# Replacements in an antibody Fv against a bacterial DUF4911 domain-containing protein

The target was a bacterial DUF4911 domain-containing protein: METLKILYRIPSQYIAYLKTTIESYDGMAVVTTVDPQAALVELKVSPGCETLIHELLDHLTIYENIPLTRIVRPGPNQP

The starting Fv, numbered sequentially along each chain: VH: EVQLQQSGTVLARPGASVKMSCEASGYTSTRNFIHWVKQRPGQGLEWIGAIHPESGVTSYIQKFKGKAKLTAVTSTTSVYMELSSLTNEDSAVYYCTLAEGLPLILYWGQGTLVTVSA VL: EIVLTQSPVTLSVTPGDSVSLSCRASRDIRIVLHWFQQTSHESPRLLIKYATTLVSGIPSRFSGSGSGTDFTLSINSVETEDFGMYFCQQNFGPHLTFGGGTKLEIK

Structure prediction before any mutation:
Amino acid sequence: METLKILYRIPSQYIAYLKTTIESYDGMAVVTTVDPQAALVELKVSPGCETLIHELLDHLTIYENIPLTRIVRPGPNQP
Amino acid sequence: EVQLQQSGTVLARPGASVKMSCEASGYTSTRNFIHWVKQRPGQGLEWIGAIHPESGVTSYIQKFKGKAKLTAVTSTTSVYMELSSLTNEDSAVYYCTLAEGLPLILYWGQGTLVTVSA
Amino acid sequence: EIVLTQSPVTLSVTPGDSVSLSCRASRDIRIVLHWFQQTSHESPRLLIKYATTLVSGIPSRFSGSGSGTDFTLSINSVETEDFGMYFCQQNFGPHLTFGGGTKLEIK
Repeated sequence: METLKILYRIPSQYIAYLKTTIESYDGMAVVTTVDPQAALVELKVSPGCETLIHELLDHLTIYENIPLTRIVRPGPNQP
Repeated sequence: EVQLQQSGTVLARPGASVKMSCEASGYTSTRNFIHWVKQRPGQGLEWIGAIHPESGVTSYIQKFKGKAKLTAVTSTTSVYMELSSLTNEDSAVYYCTLAEGLPLILYWGQGTLVTVSA
Repeated sequence: EIVLTQSPVTLSVTPGDSVSLSCRASRDIRIVLHWFQQTSHESPRLLIKYATTLVSGIPSRFSGSGSGTDFTLSINSVETEDFGMYFCQQNFGPHLTFGGGTKLEIK
């Protein structure tokens, strides 16, 4: 099972917070800034953590009002 | 009814390690985080960290990295916390708690009293 | 780290009084603040979730208000079983934190 890669757009002011929040969970996912000018980040999600990452992102959007937009690219391996 | 049953009181010497347990019943799902909270006598509550038993994912506040280690048995609802290199500052009641999803603590265990004395 | 500051540290009242307990966050945490009660020698219990939502089974004399940085727990007509410690807790940041607590005691 390969690592799931998910691309998001997030306002640049929240990138450090998103990275810190996700990476505070050991072994769940890694956040990489793809294009800081375009406010794009990539999440490399560990196998078996897909549901957990979605629950965390839902909490951020619903209760913390952090605007996250999932971006679909040609060629990413997505479930 | 959800219940969290914690292991009994521990008397320990400085420098030792202690491992305590927490077992959930009533809801046997391993999808919920178990959080651990410290309370010194007459003091407030201090979050230590959390474990997601099904995935083994953990999170710790920086103060407790290296002090506390959370583990789970993947086929059960049992989780463990090990405290190492005990000092008098580690004397406290330690609660395990069950969350709804990631963020909301709903249920508390009865607490495990740890006393560290020279 | 998000710091929660509770005030007052101690509140002395007579049963039947109405009281308000304050929790102030060091930054905007939206509504991601919860209130717990801890009576003597027992585990804490959840009273209010997400600033204002009363948990099922908690008496209606308890209520919560506020958002952002300033939050209040109110108890209308304090009863003898209400004396004890009250803690606020946030889950907005990457790690959970608790306030230092307010002791509600009989005058």

All structures and binding effects described here were computed, not measured.

## Heavy-chain Ser59→Ala and light-chain Tyr50→Ile

Heavy-chain Ser59 hydrogen-bonded to the target's Ser24 backbone and lay against Tyr25, while light-chain Tyr50 rested on target Tyr63. The variant came out behind the starting design in the prediction. It could not be placed reliably; losing either the serine hydroxyl or the aromatic ring may have mattered.

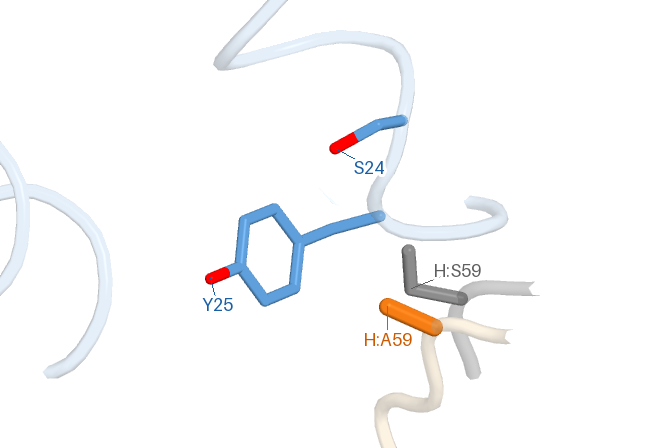
Heavy-chain Ser59→Ala beside target Ser24 and Tyr25, with the old side chain gray, the new one orange and target residues blue. Here and below, any dashes link polar atoms that lie close in one sampled model; the description keeps to bonds found in a majority of the models.

## Heavy-chain Gly101→Glu

Gly101, in CDR-H3, grazed target Glu55. The calculation disfavored the replacement. No dependable complex emerged, perhaps because the two carboxylates repelled each other.

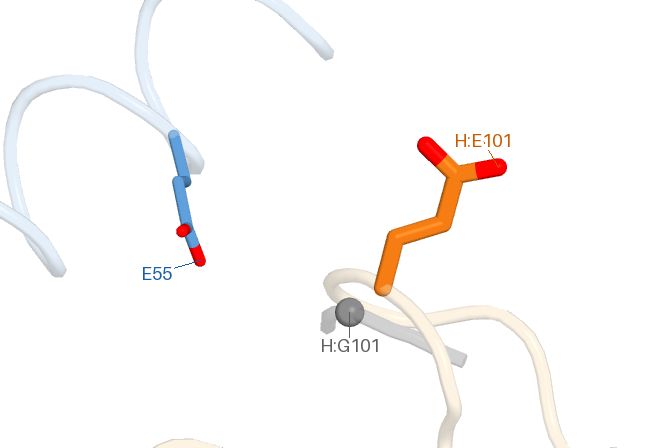
Heavy-chain Gly101→Glu near target Glu55.

## Light-chain Phe92→Val and Gly93→Lys

In CDR-L3, Phe92 contacted target Glu64 and hydrogen-bonded through its backbone to target Tyr17; Gly93 brushed both. The variant came out level with the parent and was not kept. Val92 still met Glu64 but lost the bond, which Lys93 may have offset by leaning on Tyr17.

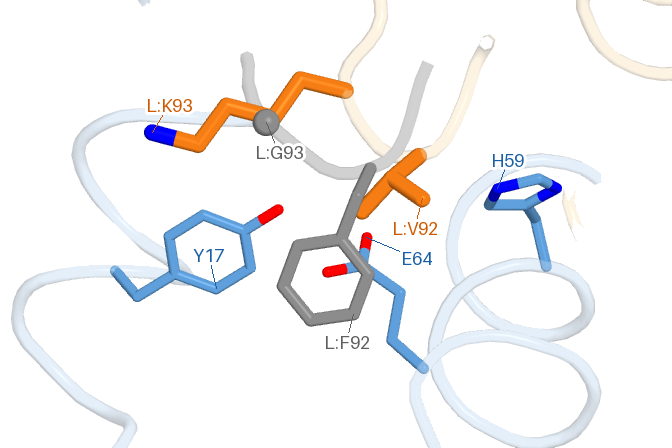
Light-chain Phe92→Val and Gly93→Lys with target Tyr17, His59 and Glu64.

## Heavy-chain Leu102→Ala

Leu102 in CDR-H3 nestled against target Tyr25 and Leu56. Alanine was disfavored by the calculation. The binding geometry became uncertain, probably because a methyl group could not cover this hydrophobic patch.

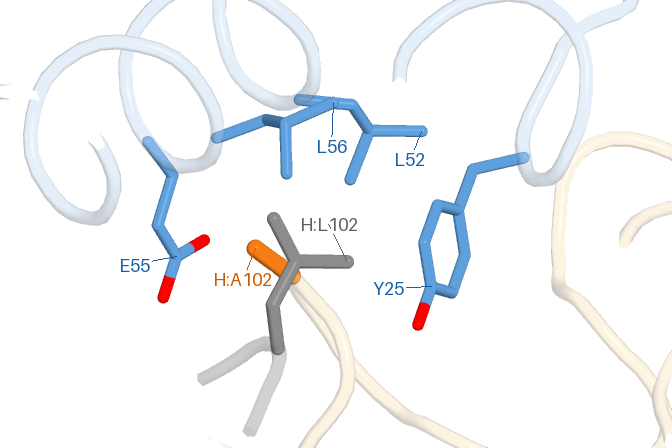
Heavy-chain Leu102→Ala with target Tyr25, Leu52, Glu55 and Leu56.

## Light-chain Tyr50→Leu and Phe92→Arg

These aromatic residues touched target Tyr63 and Glu64, respectively. The prediction put the variant behind the parent. Although arginine can pair with glutamate, no trustworthy model showed such a bridge, and neither replacement could be blamed alone.

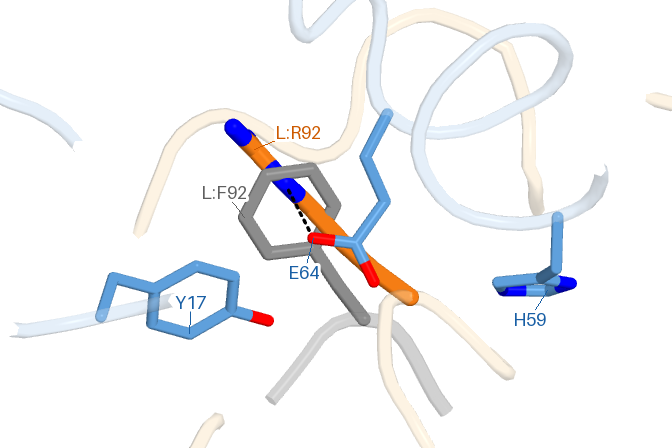
Light-chain Phe92→Arg with target Tyr17, His59 and Glu64.

## Heavy-chain Ser59→Thr and light-chain Phe92→Leu

The serine engaged target Ser24 and Tyr25, and the phenylalanine target Tyr17 and Glu64. The calculation showed little preference, so the parent stayed. Thr59, also bearing a hydroxyl, preserved serine's contacts. Leu92 kept Glu64 but lost the Tyr17 bond, suggesting that both ring and bond were dispensable here.

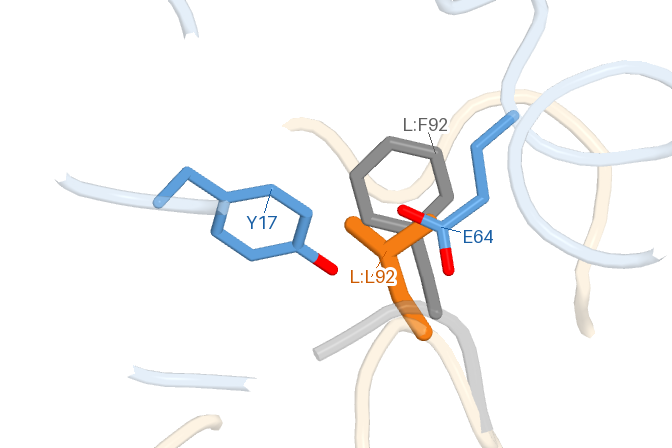
Light-chain Phe92→Leu with target Tyr17 and Glu64.

## Heavy-chain Ser59→Lys

From CDR-H2, Ser59 bonded to the target's Ser24 backbone and touched Tyr25. Lysine came out ahead in the prediction, and this variant became the parent. Lys59 lay along both target residues and hydrogen-bonded to each. Its longer reach apparently outweighed two light-chain losses: the Asn91 backbone bond to target His59 and the Pro94 contact with target Thr21.

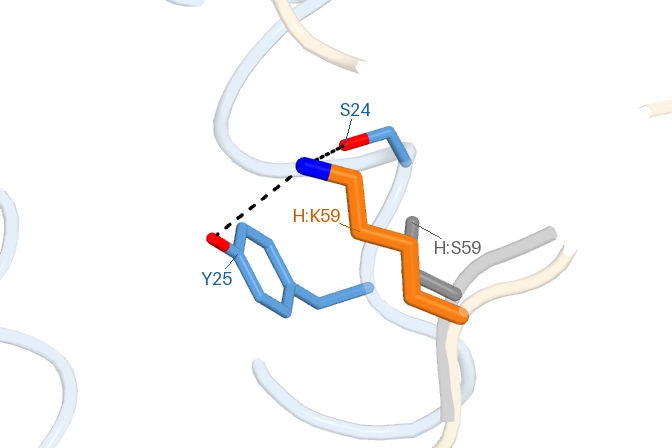
Heavy-chain Ser59→Lys beside target Ser24 and Tyr25.

## Light-chain Arg30→Met

Arg30 in CDR-L1 rested against target Glu64 and hydrogen-bonded to its backbone. Methionine was strongly disfavored by the calculation. The Fv found no well-defined position, plausibly because methionine offered neither a side-chain hydrogen-bond donor nor a positive charge beside the glutamate.

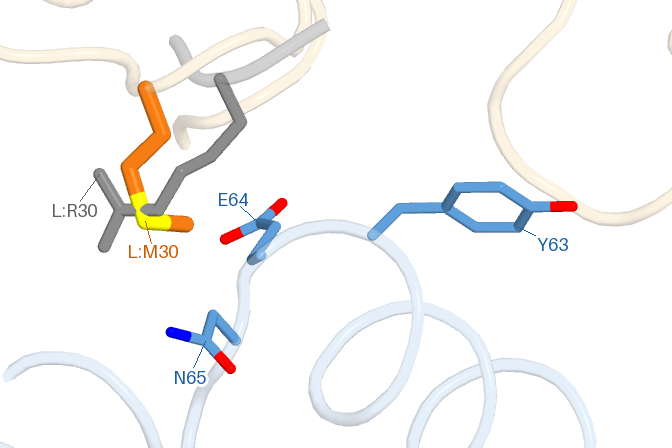
Light-chain Arg30→Met with target Tyr63, Glu64 and Asn65.

## Light-chain Phe92→Tyr

Phe92 still contacted target Glu64 and bonded through its backbone to target Tyr17. Tyrosine came out behind in the prediction. Both interactions survived, while heavy-chain Lys59 lost its bond to target Tyr25. The local contacts did not explain the cost of the added hydroxyl.

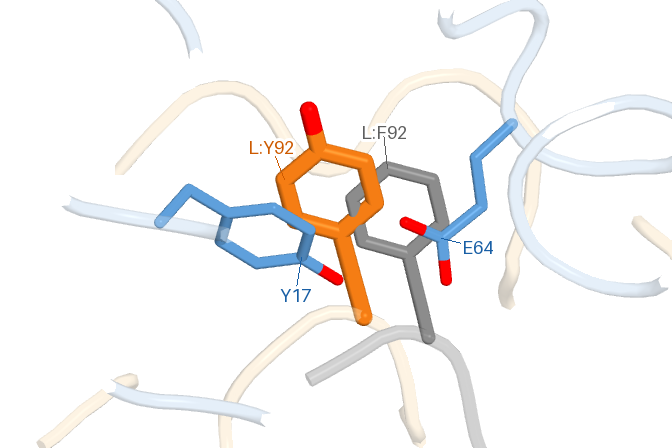
Light-chain Phe92→Tyr with target Tyr17 and Glu64.

## Heavy-chain Ser55→Thr and light-chain Tyr50→Ser

Ser55 in CDR-H2 skimmed target Gly48, Cys49 and Leu52, and Tyr50 in CDR-L2 met target Tyr63. This pair fell far behind in the prediction. No reliable arrangement was found. Removing the ring beside Tyr63 was a plausible cause, though crowding by threonine could not be excluded.

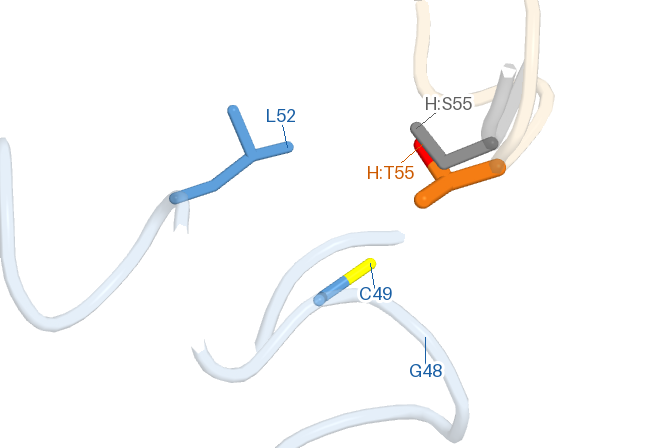
Heavy-chain Ser55→Thr, overlaid on the parent's pose, with target Gly48, Cys49 and Leu52.

## Light-chain Asn91→Gln

Asn91 in CDR-L3 now made only glancing contact with target His59 and Glu64. The calculation heavily disfavored glutamine. The model was too uncertain to show why; an extra methylene may have disturbed the loop's shape.

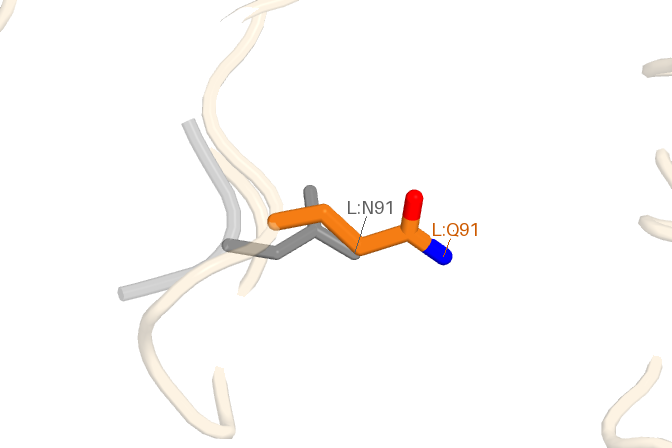
Light-chain Asn91→Gln, overlaid on the parent's pose, with no target residue near enough to draw.

## Heavy-chain Pro103→Leu

Pro103 in CDR-H3 sat against target His59. Leucine was strongly favored by the calculation and was carried forward. It kept the same partner, so the gain may have come from a snugger fit or a less constrained backbone. Heavy-chain Lys59 lost its bond to target Tyr25, which therefore seemed inessential.

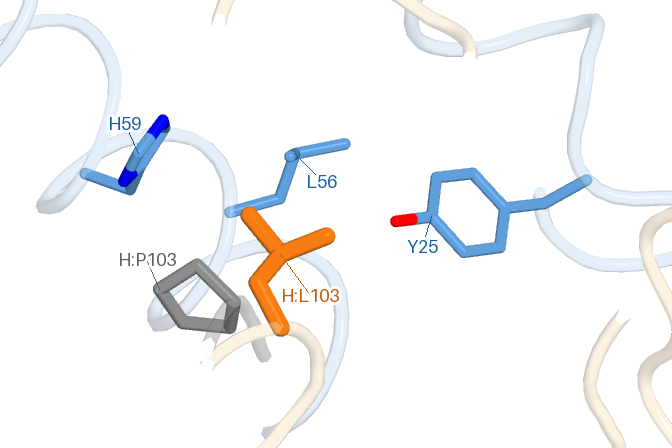
Heavy-chain Pro103→Leu with target Tyr25, Leu56 and His59.

## Light-chain Tyr50→His and Leu96→Phe

Tyr50 leaned on target Tyr63, whereas Leu96 in CDR-L3 had no consistent target contact. The pair came out ahead in the prediction, and both replacements entered the parent. His50 kept a ring against Tyr63, and Phe96 just reached target Tyr25. Light-chain Ile31 also met Tyr63, and the heavy-chain Leu102 backbone gained a bond to target Glu55. The interface may have settled more closely, though neither replacement could be credited separately.

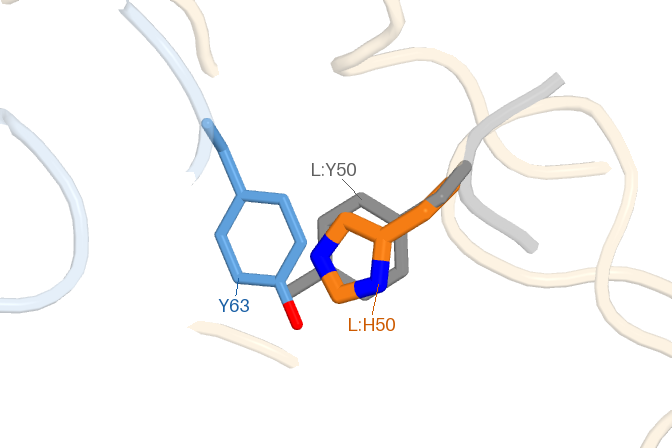
Light-chain Tyr50→His beside target Tyr63.

## Heavy-chain Val57→Ile and light-chain Phe92→Trp

Val57 in CDR-H2 touched target Tyr25 and Met28, and Phe92 touched target Glu64. The prediction placed this variant far behind. Both larger residues kept the same partners, leaving the result unexplained, although excess bulk at either site was possible.

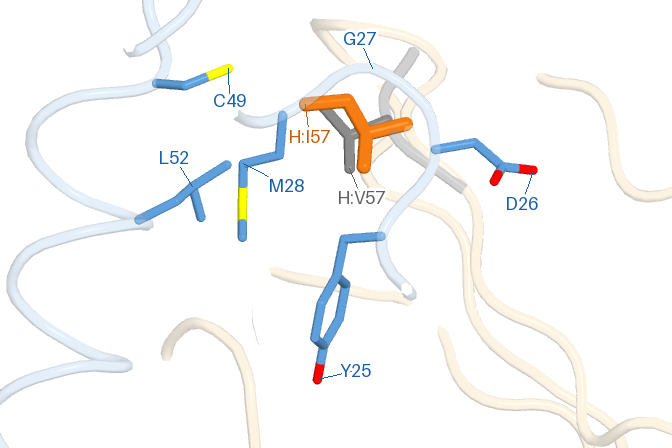
Heavy-chain Val57→Ile with target residues including Tyr25, Met28 and Leu52.

## Heavy-chain Arg31→His

Arg31 in CDR-H1 lay across target Thr51 and Leu52 and formed a salt bridge with target Glu55. Histidine was roughly neutral in the calculation, and arginine stayed. His31 touched Thr51 and Glu55 and hydrogen-bonded to the latter, suggesting that a hydrogen bond could stand in for the bridge.

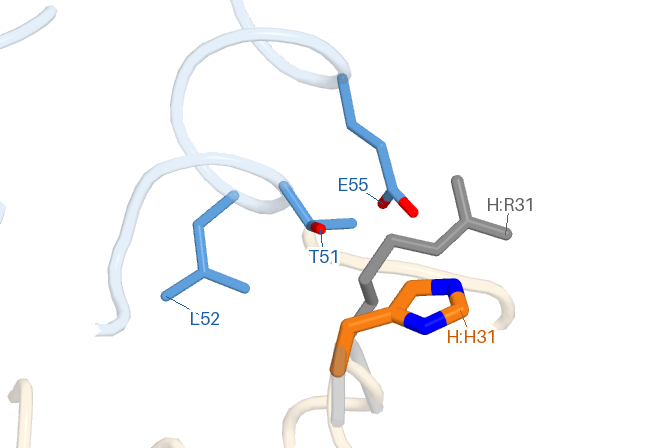
Heavy-chain Arg31→His with target Thr51, Leu52 and Glu55.

## Heavy-chain Arg31→Tyr and Leu102→His

Arg31 bridged to target Glu55, while Leu102 contacted target Tyr25, Leu52, Glu55 and Leu56. The calculation disfavored the combination. Tyr31 touched target Thr51 and Glu55 without a bridge. His102 kept leucine's partners and added hydrogen bonds to Glu55 and the Leu52 backbone. These apparently failed to repay the lost charge pair, the burial of a polar ring, or both.

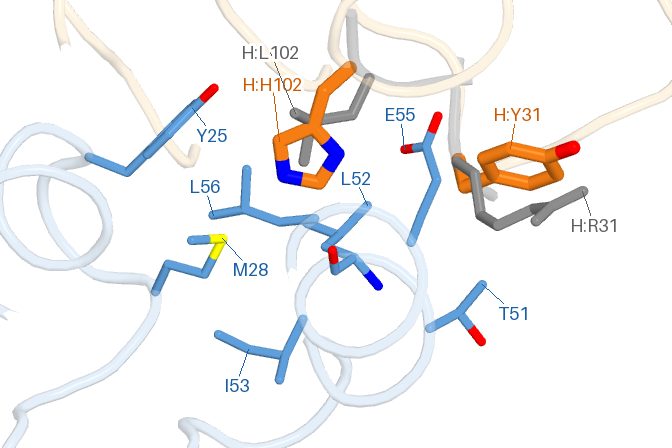
Heavy-chain Arg31→Tyr and Leu102→His with target residues including Tyr25, Thr51, Leu52, Glu55 and Leu56.

## Light-chain Gly93→Leu

The Gly93 backbone now hydrogen-bonded to target Tyr17 and Glu64. Leucine came out far behind in the prediction. It retained both bonds and reached target Thr21, Leu56 and His59, but the Fv shifted. Heavy-chain Arg31 left target Thr51, and light-chain Arg30 lost its bond to the Glu64 backbone. Accommodating leucine probably cost more elsewhere than it gained locally.

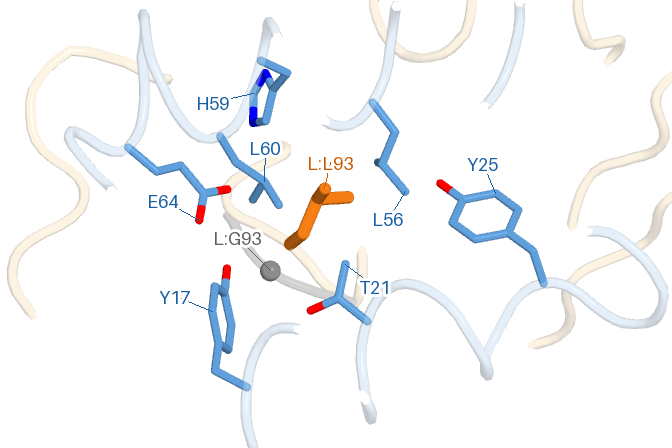
Light-chain Gly93→Leu with target residues including Tyr17, Thr21, Leu56, His59 and Glu64.

## The final design and what the predictions favored

The best design overall: VH: EVQLQQSGTVLARPGASVKMSCEASGYTSTRNFIHWVKQRPGQGLEWIGAIHPESGVTKYIQKFKGKAKLTAVTSTTSVYMELSSLTNEDSAVYYCTLAEGLLLILYWGQGTLVTVSA VL: EIVLTQSPVTLSVTPGDSVSLSCRASRDIRIVLHWFQQTSHESPRLLIKHATTLVSGIPSRFSGSGSGTDFTLSINSVETEDFGMYFCQQNFGPHFTFGGGTKLEIK

It carried heavy-chain Ser59→Lys and Pro103→Leu with light-chain Tyr50→His and Leu96→Phe. It came out far ahead of the start in the prediction, with a confidently modelled interface.

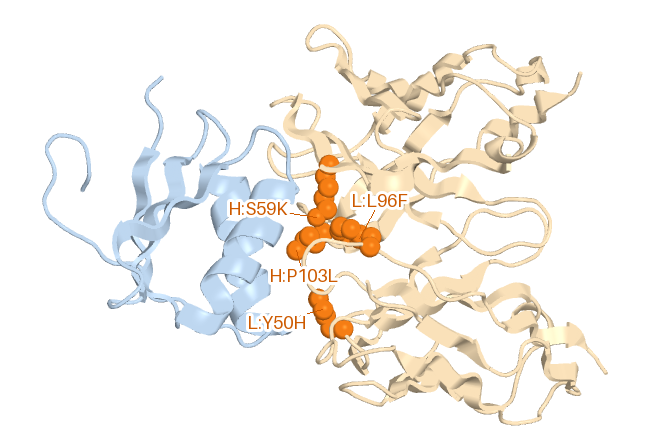
The final complex, with the target pale blue, the binder pale orange and side chains differing from the start as orange spheres.

On the heavy chain, the predictions favored hydrophobic cover for target Tyr25, Met28, Leu52 and Leu56, supplied by Phe33, Val57 and Leu102, with Leu103 against target His59. Polar contacts bordered this patch: Lys59 with target Ser24, the Thr58 backbone with target Asp26, and arginine or histidine at position 31 with target Glu55.

On the light chain, they favored Arg30 beside target Glu64 and, judging only from paired replacements, a ring at position 50 against target Tyr63. Position 92 accepted phenylalanine or, in paired variants, smaller hydrophobic residues. Glycine suited position 93, although lysine was tolerated alongside Val92 in the starting design.

The calculations argued against glutamate at heavy-chain 101, alanine at heavy-chain 102, glutamine at light-chain 91 and residues larger than phenylalanine at light-chain 92. They also disfavored extra contacts that displaced established ones, as with leucine at light-chain 93.